# Antibody substitutions at the FlbD interface

The starting antibody Fv covered a patch of the Actinomycetes flagellar protein FlbD made up of three loops and the beginning of a helix. Its heavy chain (VH) lay mainly over the loops, while its light chain (VL) reached the helix and a nearby strand. All structures and binding outcomes here are in silico predictions, not measurements.

FlbD sequence: MITVTRLDSTRFAVNPDLIERIQESPDTTLHMVDGHVYVVREDMDAVIALVVDYRARVLGAAQALTSHAPAARTEV

Starting Fv: VH: QVQLTESGPGLVAPSQSLSITCTVSGFSLSTGQAHWVRQPPGKGLEWLVVILGDGSTNYNSALKSRLSISKDNSKSQVFLKMNSLQTDDTAMYYCARLFSPVYWGQGTTLTVSS VL: DIELTQSPATLSVTPGDSVSLSCRASQSIETQLHWYQQKSHESPRLLIKYASIRASGIPSRFSGSGSGTDFTLSINSVETEDFGMYFCQQDFGAQLTFGGGTKLEIK

Co-folded model of the target and the binder:
């Protein structure tokens, strides 16, 4: 999930896997795969940065889990 | 291309009211946003108000009692009114978009003097 | 309201120096912090958006960092056109505020 901001300052989380496209006309719109459209304060570069950061954090957390010797790895 | 152009009276006497206009192009006021920001000579920037596409507004809470914003979408104009002017309201008044993409007008000077 | 405190108030440097400008928020604003440059008799110019993203056309010697309450604008190898005022601005809440500014001047 990434957090974005409506023009009125209210914030909401959006699933970045469900963003079909981002447009600037000139305000930024998130076009969701289900047809919803959200107008947000963040520009295209900022939304892309949030998505990249989200995915980097997911990978970092997954790597942290695999960096320990698994206690249940032996004959159970 | 996005442009914002301010126009105002220049000089106003104390206790009177300010009316200034921002004319916009390159975006629609029916879906966009417009802000007013002021800057006293030699001082910092003070945000005053925003009007959104749906007509909703948010005012600087310290100045809310003296400020009124409105717009005419068909004329691409935004209007600021400020009541009970005093000499410390002397400033450059900017029309701007502060949510992306960011654009500033050139500003219009207001002098409040006897 | 969220207060933004900029320091130092004035920074005197020689062209070629590298500098850092501080902006501190009175409460967490996550990454909702933007940096502006303003030269004499000009409108503010957006430099950095969302704490760390350079605006279009901004030279790579400008960079931003920070999140939460502590933010930094860095200028690597100051050029003569960089002298002027620098403001931070937040839009985390409904009340937008600017910092008091840092003046970057020639030594």
């Amino acid at each position: 999930m990434i957090t974005v901001t409506r023009l009125d300052s209210t914030r909401f989380a959006v699933n970045p896997d469900l963003i079909e496209r981002i447009q600037e006309s000139p305000d930024t719109t998130l076009h969701m795969v289900d047809g919803h459209v959200y107008v947000v304060r963040e520009d295209m570069d900022a939304v892309i940065a949030l998505v990249v950061d989200y995915r980097a954090r997911v990978l970092g957390a997954a790597q942290a889990l695999t960096s320990h010797a698994p206690a249940a790895r032996t004959e159970v | 291309q996005v442009q914002l152009t301010e126009s105002g009276p220049g000089l106003v006497a104390p206790s009177q009211s300010l009316s200034i206009t921002c004319t916009v192009s390159g975006f629609s006021l029916s879906t966009g946003q417009a802000h007013w920001v002021r800057q006293p000579p030699g001082k910092g920037l003070e945000w005053l108000v925003v009007i959104l596409g749906d007509g909703s507004t948010n005012y600087n809470s310290a100045l809310k009692s003296r400020l009124s914003i409105s717009k005419d979408n068909s004329k691409s104009q935004v209007f600021l009114k400020m009541n009970s002017l005093q000499t410390d309201d002397t400033a450059m008044y900017y029309c701007a978009r502060l949510f992306s993409p960011v654009y500033w007008g050139q500003g219009t000077t207001l002098t409040v003097s006897s | 309201d969220i207060e933004l405190t900029q320091s130092p108030a004035t920074l005197s440097v020689t062209p070629g120096d590298s500098v850092s400008l501080s902006c501190r928020a009175s409460q967490s604003i996550e990454t909702q912090l933007h940096w502006y440059q303003q030269k004499s008799h000009e409108s503010p110019r957006l430099l950095i958006k969302y704490a760390s993203i350079r605006a279009s056309g901004i030279p790579s010697r400008f960079s931003g960092s920070g999140s939460g309450t502590d933010f930094t604008l860095s200028i690597n190898s100051v050029e003569t056109e960089d002298f002027g005022m620098y403001f931070c601005q937040q839009d985390f809440g409904a009340q937008l505020t600017f910092g008091g500014g840092t003046k970057l001047e020639i030594k």

Numbering is sequential along each chain. Antibody residues are marked VH or VL, and unmarked residues belong to FlbD. Each design was built on and compared with the reference, meaning the best design up to that point.

## The Pro26–Asp27 loop and neighbouring surfaces

VH Arg97His, in CDR-H3, was predicted to be tolerated. The arginine had formed a salt bridge with Asp27, whereas histidine hydrogen-bonded to that carboxylate and rested against Pro26. A polar contact with some added packing apparently could stand in for the ion pair. The starting Fv remained the reference.

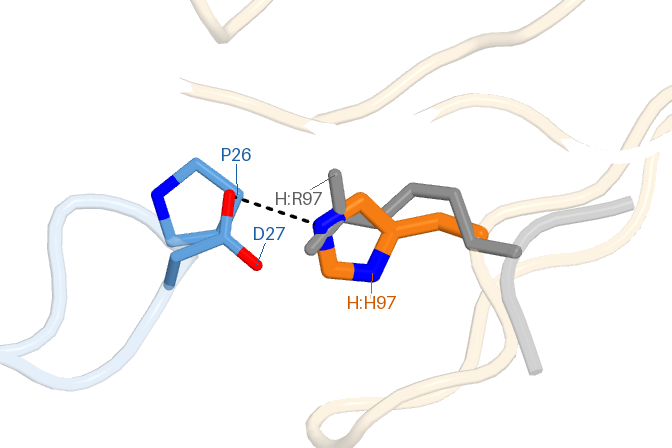
VH Arg97His beside FlbD Pro26 and Asp27, with the old side chain in gray, the new one in orange and target residues in blue. Only one of the repeated predictions is pictured each time, with dashes for its possible hydrogen bonds; the description keeps to bonds found in a majority of the models.

VH Gly32Lys + VL Ile53His was expected to reduce affinity sharply. The CDR-H1 glycine had only grazed Leu7 and Asp27, and the CDR-L2 isoleucine had lain against Asp45 and Ala46 on the helix. The variant could not be placed reliably on FlbD. Lysine may have lacked room, or histidine may have suited the helix less well than an aliphatic group, but the two effects could not be separated. Neither substitution was kept.

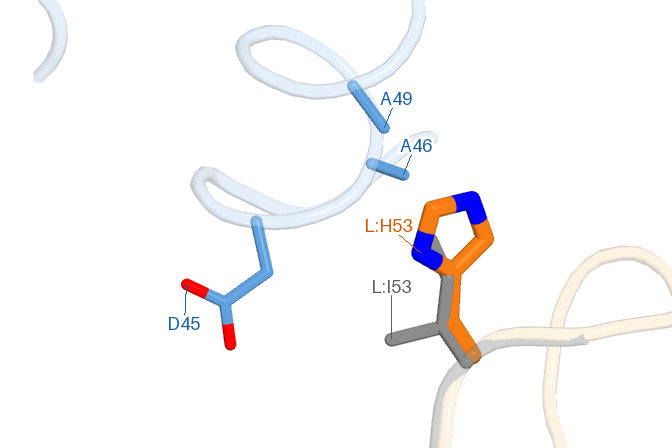
VL Ile53His, laid onto the earlier design's pose, near FlbD Asp45, Ala46 and Ala49.

With VH Phe99Ser + VL Glu30Gln, predicted binding was reduced. The CDR-H3 phenylalanine had packed against Leu7 and Arg41, and the CDR-L1 glutamate had paired with Arg11. The new contacts were uncertain because no dependable binding geometry emerged. Losing the ring, the charge or both could have been responsible, and the pair was dropped.

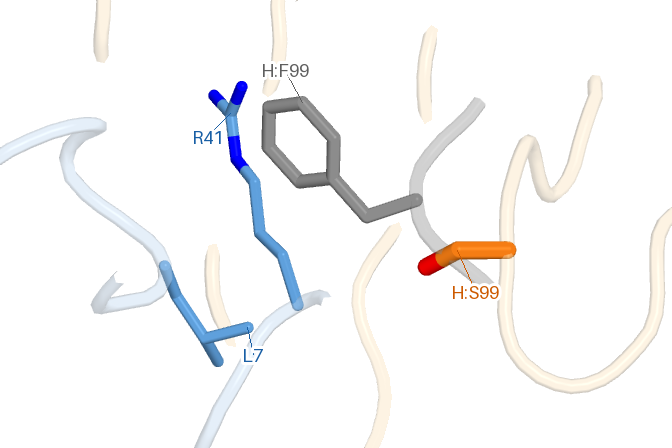
VH Phe99Ser with FlbD Leu7 and Arg41.

VH Gln33His left predicted binding essentially unchanged. This CDR-H1 glutamine had made only marginal contact with Asp27, and histidine brushed both Asp27 and Leu7. Neither side chain engaged firmly, which probably explained the indifference. Glutamine stayed.

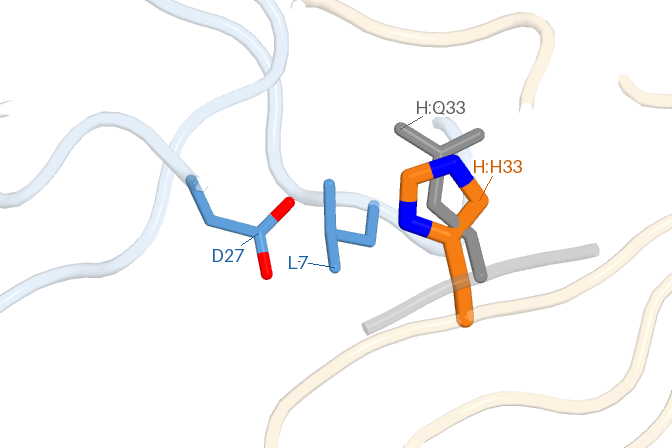
VH Gln33His near FlbD Leu7 and Asp27.

VH Arg97Asn was predicted to be damaging. It removed the salt bridge to Asp27, and the resulting complex was too uncertain for contacts to be assigned. Since histidine had been tolerated, a full positive charge did not seem essential. More likely, the shorter amide could not reproduce histidine's combination of hydrogen bonding and packing. Arginine was retained.

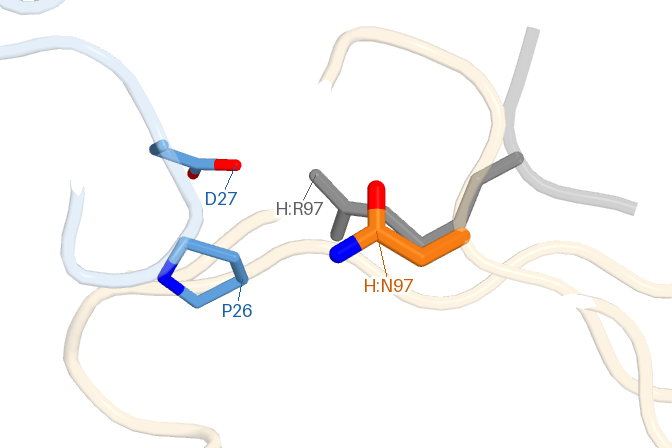
VH Arg97Asn beside FlbD Pro26 and Asp27.

## Around Leu7 and Arg41

VH Leu52Ile + VL Gln32His was predicted to bind far better. In CDR-H2, isoleucine covered Leu7 and Asp8 just as leucine had. In CDR-L1, glutamine had lightly touched Thr5, Arg11 and Glu42, and histidine kept the faint contacts with Thr5 and Glu42. Elsewhere, the VL Gly93 backbone gained a hydrogen bond to Arg41. These modest differences did not fully explain so large a gain, and neither substitution could be credited alone. Both entered the new reference.

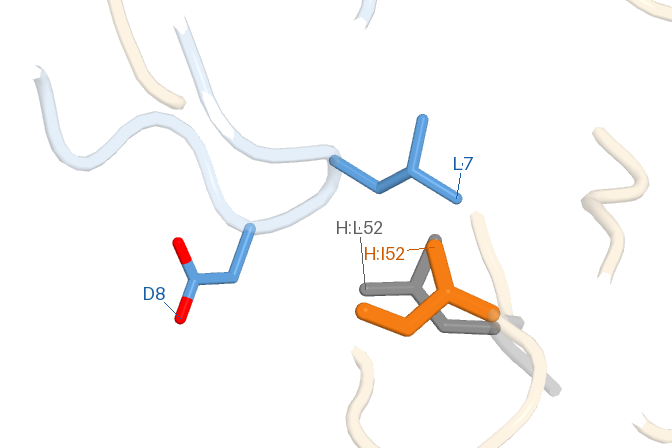
VH Leu52Ile against FlbD Leu7 and Asp8.

VH Phe99Arg was predicted to be severely damaging. Arginine still lay against Arg41 but gave up the ring's contact with Leu7, and the hydrogen bond from VL Gly93 to Arg41 disappeared. The substitution probably both uncovered a nonpolar surface and brought two positive charges together. It was not carried forward.

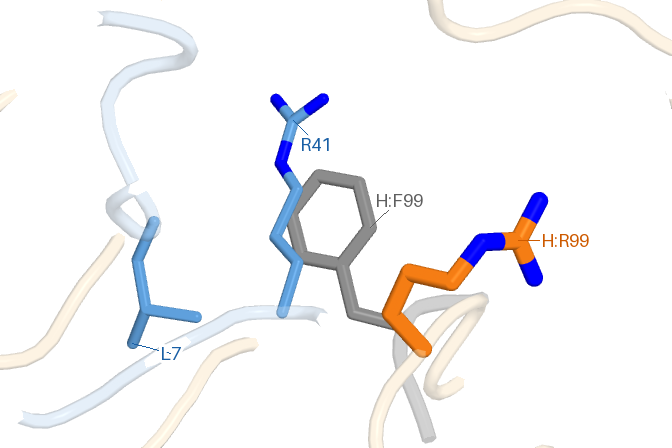
VH Phe99Arg with FlbD Leu7 and Arg41.

## The helix face

VL Ile53Leu was expected to enhance affinity. Isoleucine had contacted Asp45 and Ala46, while leucine lay across Ala46 and Ala49. These alanines sat about one helical turn apart, and their methyl groups plausibly offered a better match for an aliphatic side chain. Farther away, the VL Phe92 backbone gained a hydrogen bond to Arg11, while the VL Glu30–Arg11 salt bridge and the VL Gly93–Arg41 hydrogen bond were lost. This design became the reference.

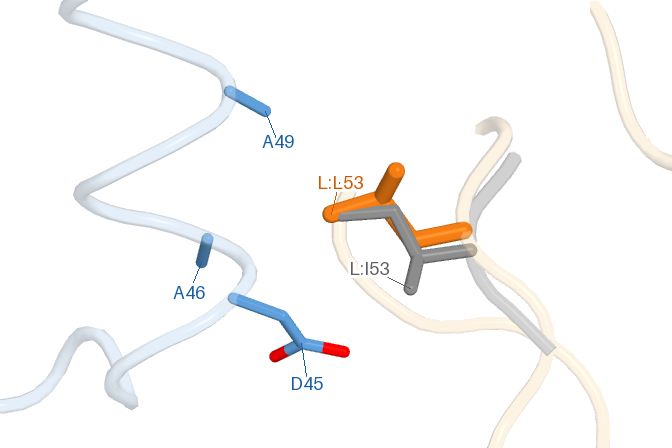
VL Ile53Leu near FlbD Asp45, Ala46 and Ala49.

## The loops facing CDR-H3 and CDR-H2

VH Phe99Trp was predicted to bind worse. Tryptophan packed against the same Leu7 and Arg41 as phenylalanine, so the contacts did not account for the decline. The larger, two-ring indole may have fitted the space awkwardly. Phenylalanine was kept.

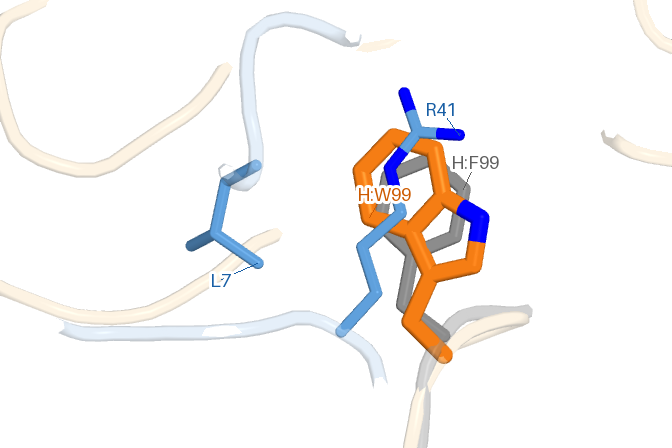
VH Phe99Trp with FlbD Leu7 and Arg41.

For VH Pro101Met, predicted binding was improved. Proline had contacted only Pro26, whereas the longer methionine also reached Glu24. Its neighbour VH Ser100 stopped packing against Asp43 and gained hydrogen bonding to the Pro26 backbone. VH Arg97 now packed against Pro26, and VH Gln33 against Leu7, although the VL Phe92 hydrogen bond to Arg11 was lost. Besides adding reach, replacing the rigid proline may have let CDR-H3 settle more closely onto FlbD. The methionine joined the reference.

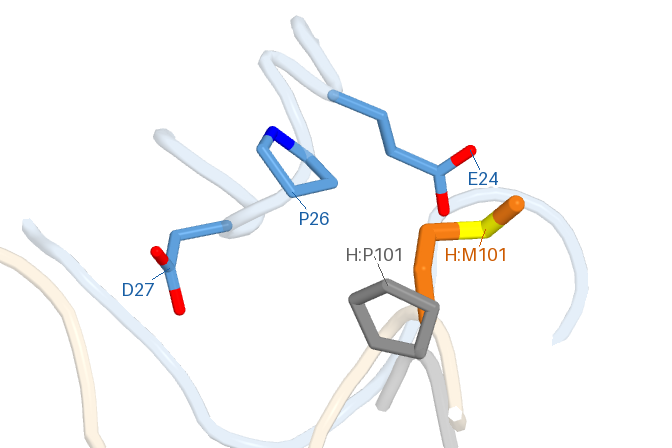
VH Pro101Met near FlbD Glu24, Pro26 and Asp27.

VH Asn58Met, in CDR-H2, was predicted to be tolerated. Methionine turned a glancing contact with Asp8 into fuller packing, but VL Phe92 no longer packed against Arg11. The two changes may have cancelled, and a nonpolar side chain probably had little to gain beside a carboxylate. The reference did not change.

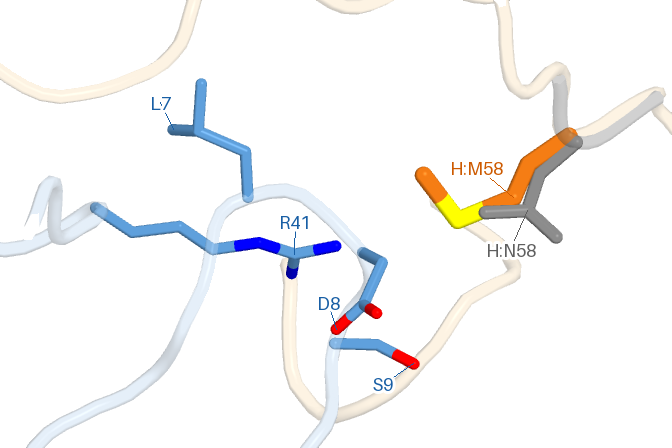
VH Asn58Met near FlbD Leu7, Asp8, Ser9 and Arg41.

Predicted binding was also unchanged by VH Phe99Tyr. Tyrosine preserved the packing against Leu7 and Arg41 and added a hydrogen bond to Arg41. That bond may only have repaid the cost of taking the hydroxyl away from water. Together with the arginine and tryptophan results, this suggested that a single six-membered aromatic ring was what suited the site. Phenylalanine remained in place.

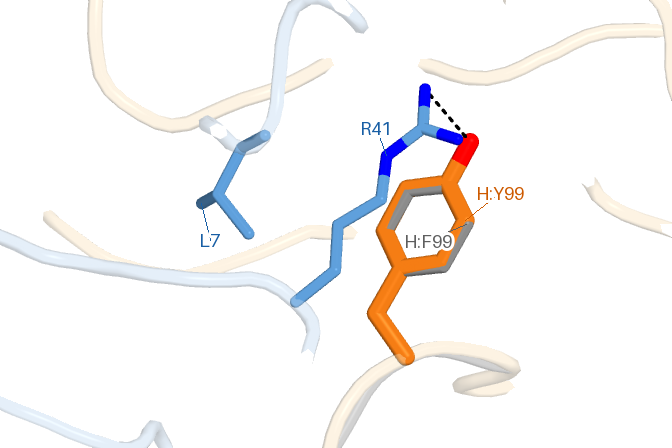
VH Phe99Tyr with FlbD Leu7 and Arg41.

VH Ser100His was expected to reduce affinity greatly. Serine had hydrogen-bonded to Thr28 and to the backbones of Pro26 and Thr28, while its own main chain paired with that of Arg41. Histidine instead packed against Asp27, Thr28 and Arg41, and hydrogen-bonded to Asp43 and the backbones of Val40 and Arg41. Meanwhile, VH Val2 and VH Arg97 lost their packing against Pro26, and VH Met101 lost Glu24. Despite its many partners, the bulkier ring seemed to have pushed the heavy chain away from the Pro26 loop. Serine was retained.

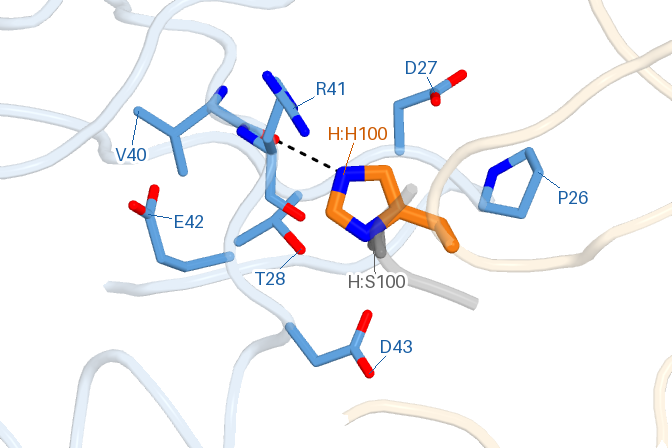
VH Ser100His among FlbD Pro26, Asp27, Thr28, Val40, Arg41, Glu42 and Asp43.

## Arg41, Glu42 and the adjoining helix

VH Phe99Gly + VL Leu53Pro was predicted to bind far worse. It removed both the ring on Leu7 and Arg41 and the leucine on Ala46 and Ala49, and no trustworthy pose was obtained. Glycine offered no side chain for packing, and proline may have distorted CDR-L2, but the loss could not be divided between them. Both were discarded.

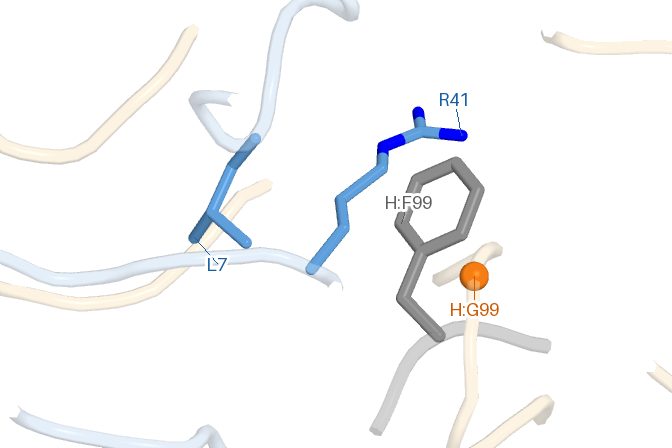
VH Phe99Gly with FlbD Leu7 and Arg41.

VL Tyr50Phe, in CDR-L2, was predicted to be tolerated. Both rings packed against Glu42 and Ala46. The tyrosine had hydrogen-bonded to the backbones of Arg41 and Glu42 in the starting complex, but no longer did so in the reference, which probably made its hydroxyl dispensable. With no gain from the change, tyrosine stayed.

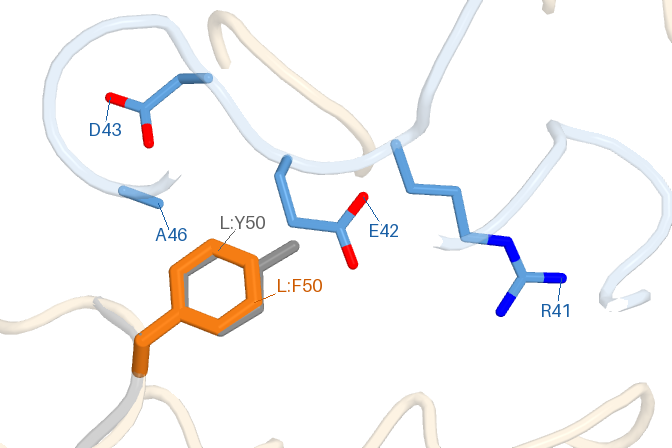
VL Tyr50Phe near FlbD Arg41, Glu42, Asp43 and Ala46.

## The complex as a whole

The best design carried VH Leu52Ile + VH Pro101Met + VL Gln32His + VL Ile53Leu. It was predicted to bind far better than the starting Fv, with a confidently modelled interface in which the VL Glu30–Arg11 salt bridge and the VL Gly93–Arg41 hydrogen bond were both present again.

Final Fv: VH: QVQLTESGPGLVAPSQSLSITCTVSGFSLSTGQAHWVRQPPGKGLEWLVVIIGDGSTNYNSALKSRLSISKDNSKSQVFLKMNSLQTDDTAMYYCARLFSMVYWGQGTTLTVSS VL: DIELTQSPATLSVTPGDSVSLSCRASQSIETHLHWYQQKSHESPRLLIKYASLRASGIPSRFSGSGSGTDFTLSINSVETEDFGMYFCQQDFGAQLTFGGGTKLEIK

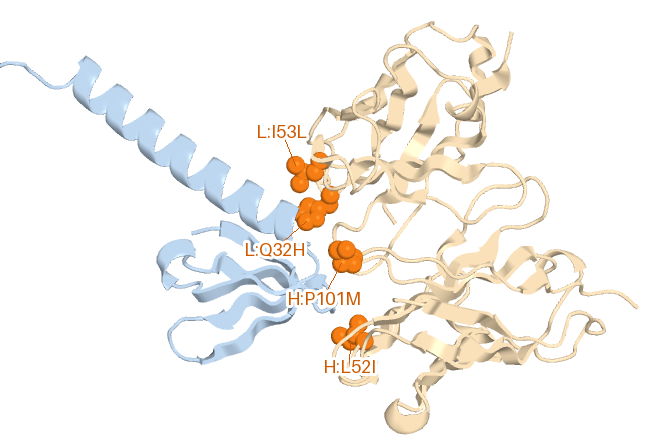
The final complex, with FlbD in pale blue, the Fv in pale orange and side chains that differ from the start as orange spheres.

## What FlbD wanted from a binder

The predictions favored a closely fitted CDR-H3. This meant phenylalanine or tyrosine at VH 99 against Leu7 and Arg41, a small hydrogen-bonding serine at VH 100, and a flexible, nonpolar methionine at VH 101 across Glu24 and Pro26. Asp27 was best served by arginine or histidine at VH 97.

Around this core, they favored leucine at VL 53 over Ala46 and Ala49, an aromatic ring at VL 50, and VH Ile52 together with VL His32. The final model also paired VL Lys49 with Asp43 and Asp45, and held Arg41 through the CDR-L3 backbone, though these contacts were not tested directly.

The predictions argued against arginine or tryptophan at VH 99, histidine's bulk at VH 100, and asparagine at VH 97. Stripping the VH 99 ring and placing lysine at VH 32, glutamine at VL 30, or histidine or proline at VL 53 also looked risky, but only on the evidence of paired substitutions. Throughout, added contacts did not by themselves improve predicted binding, and side chains that fitted without displacing their neighbours were the safer choice.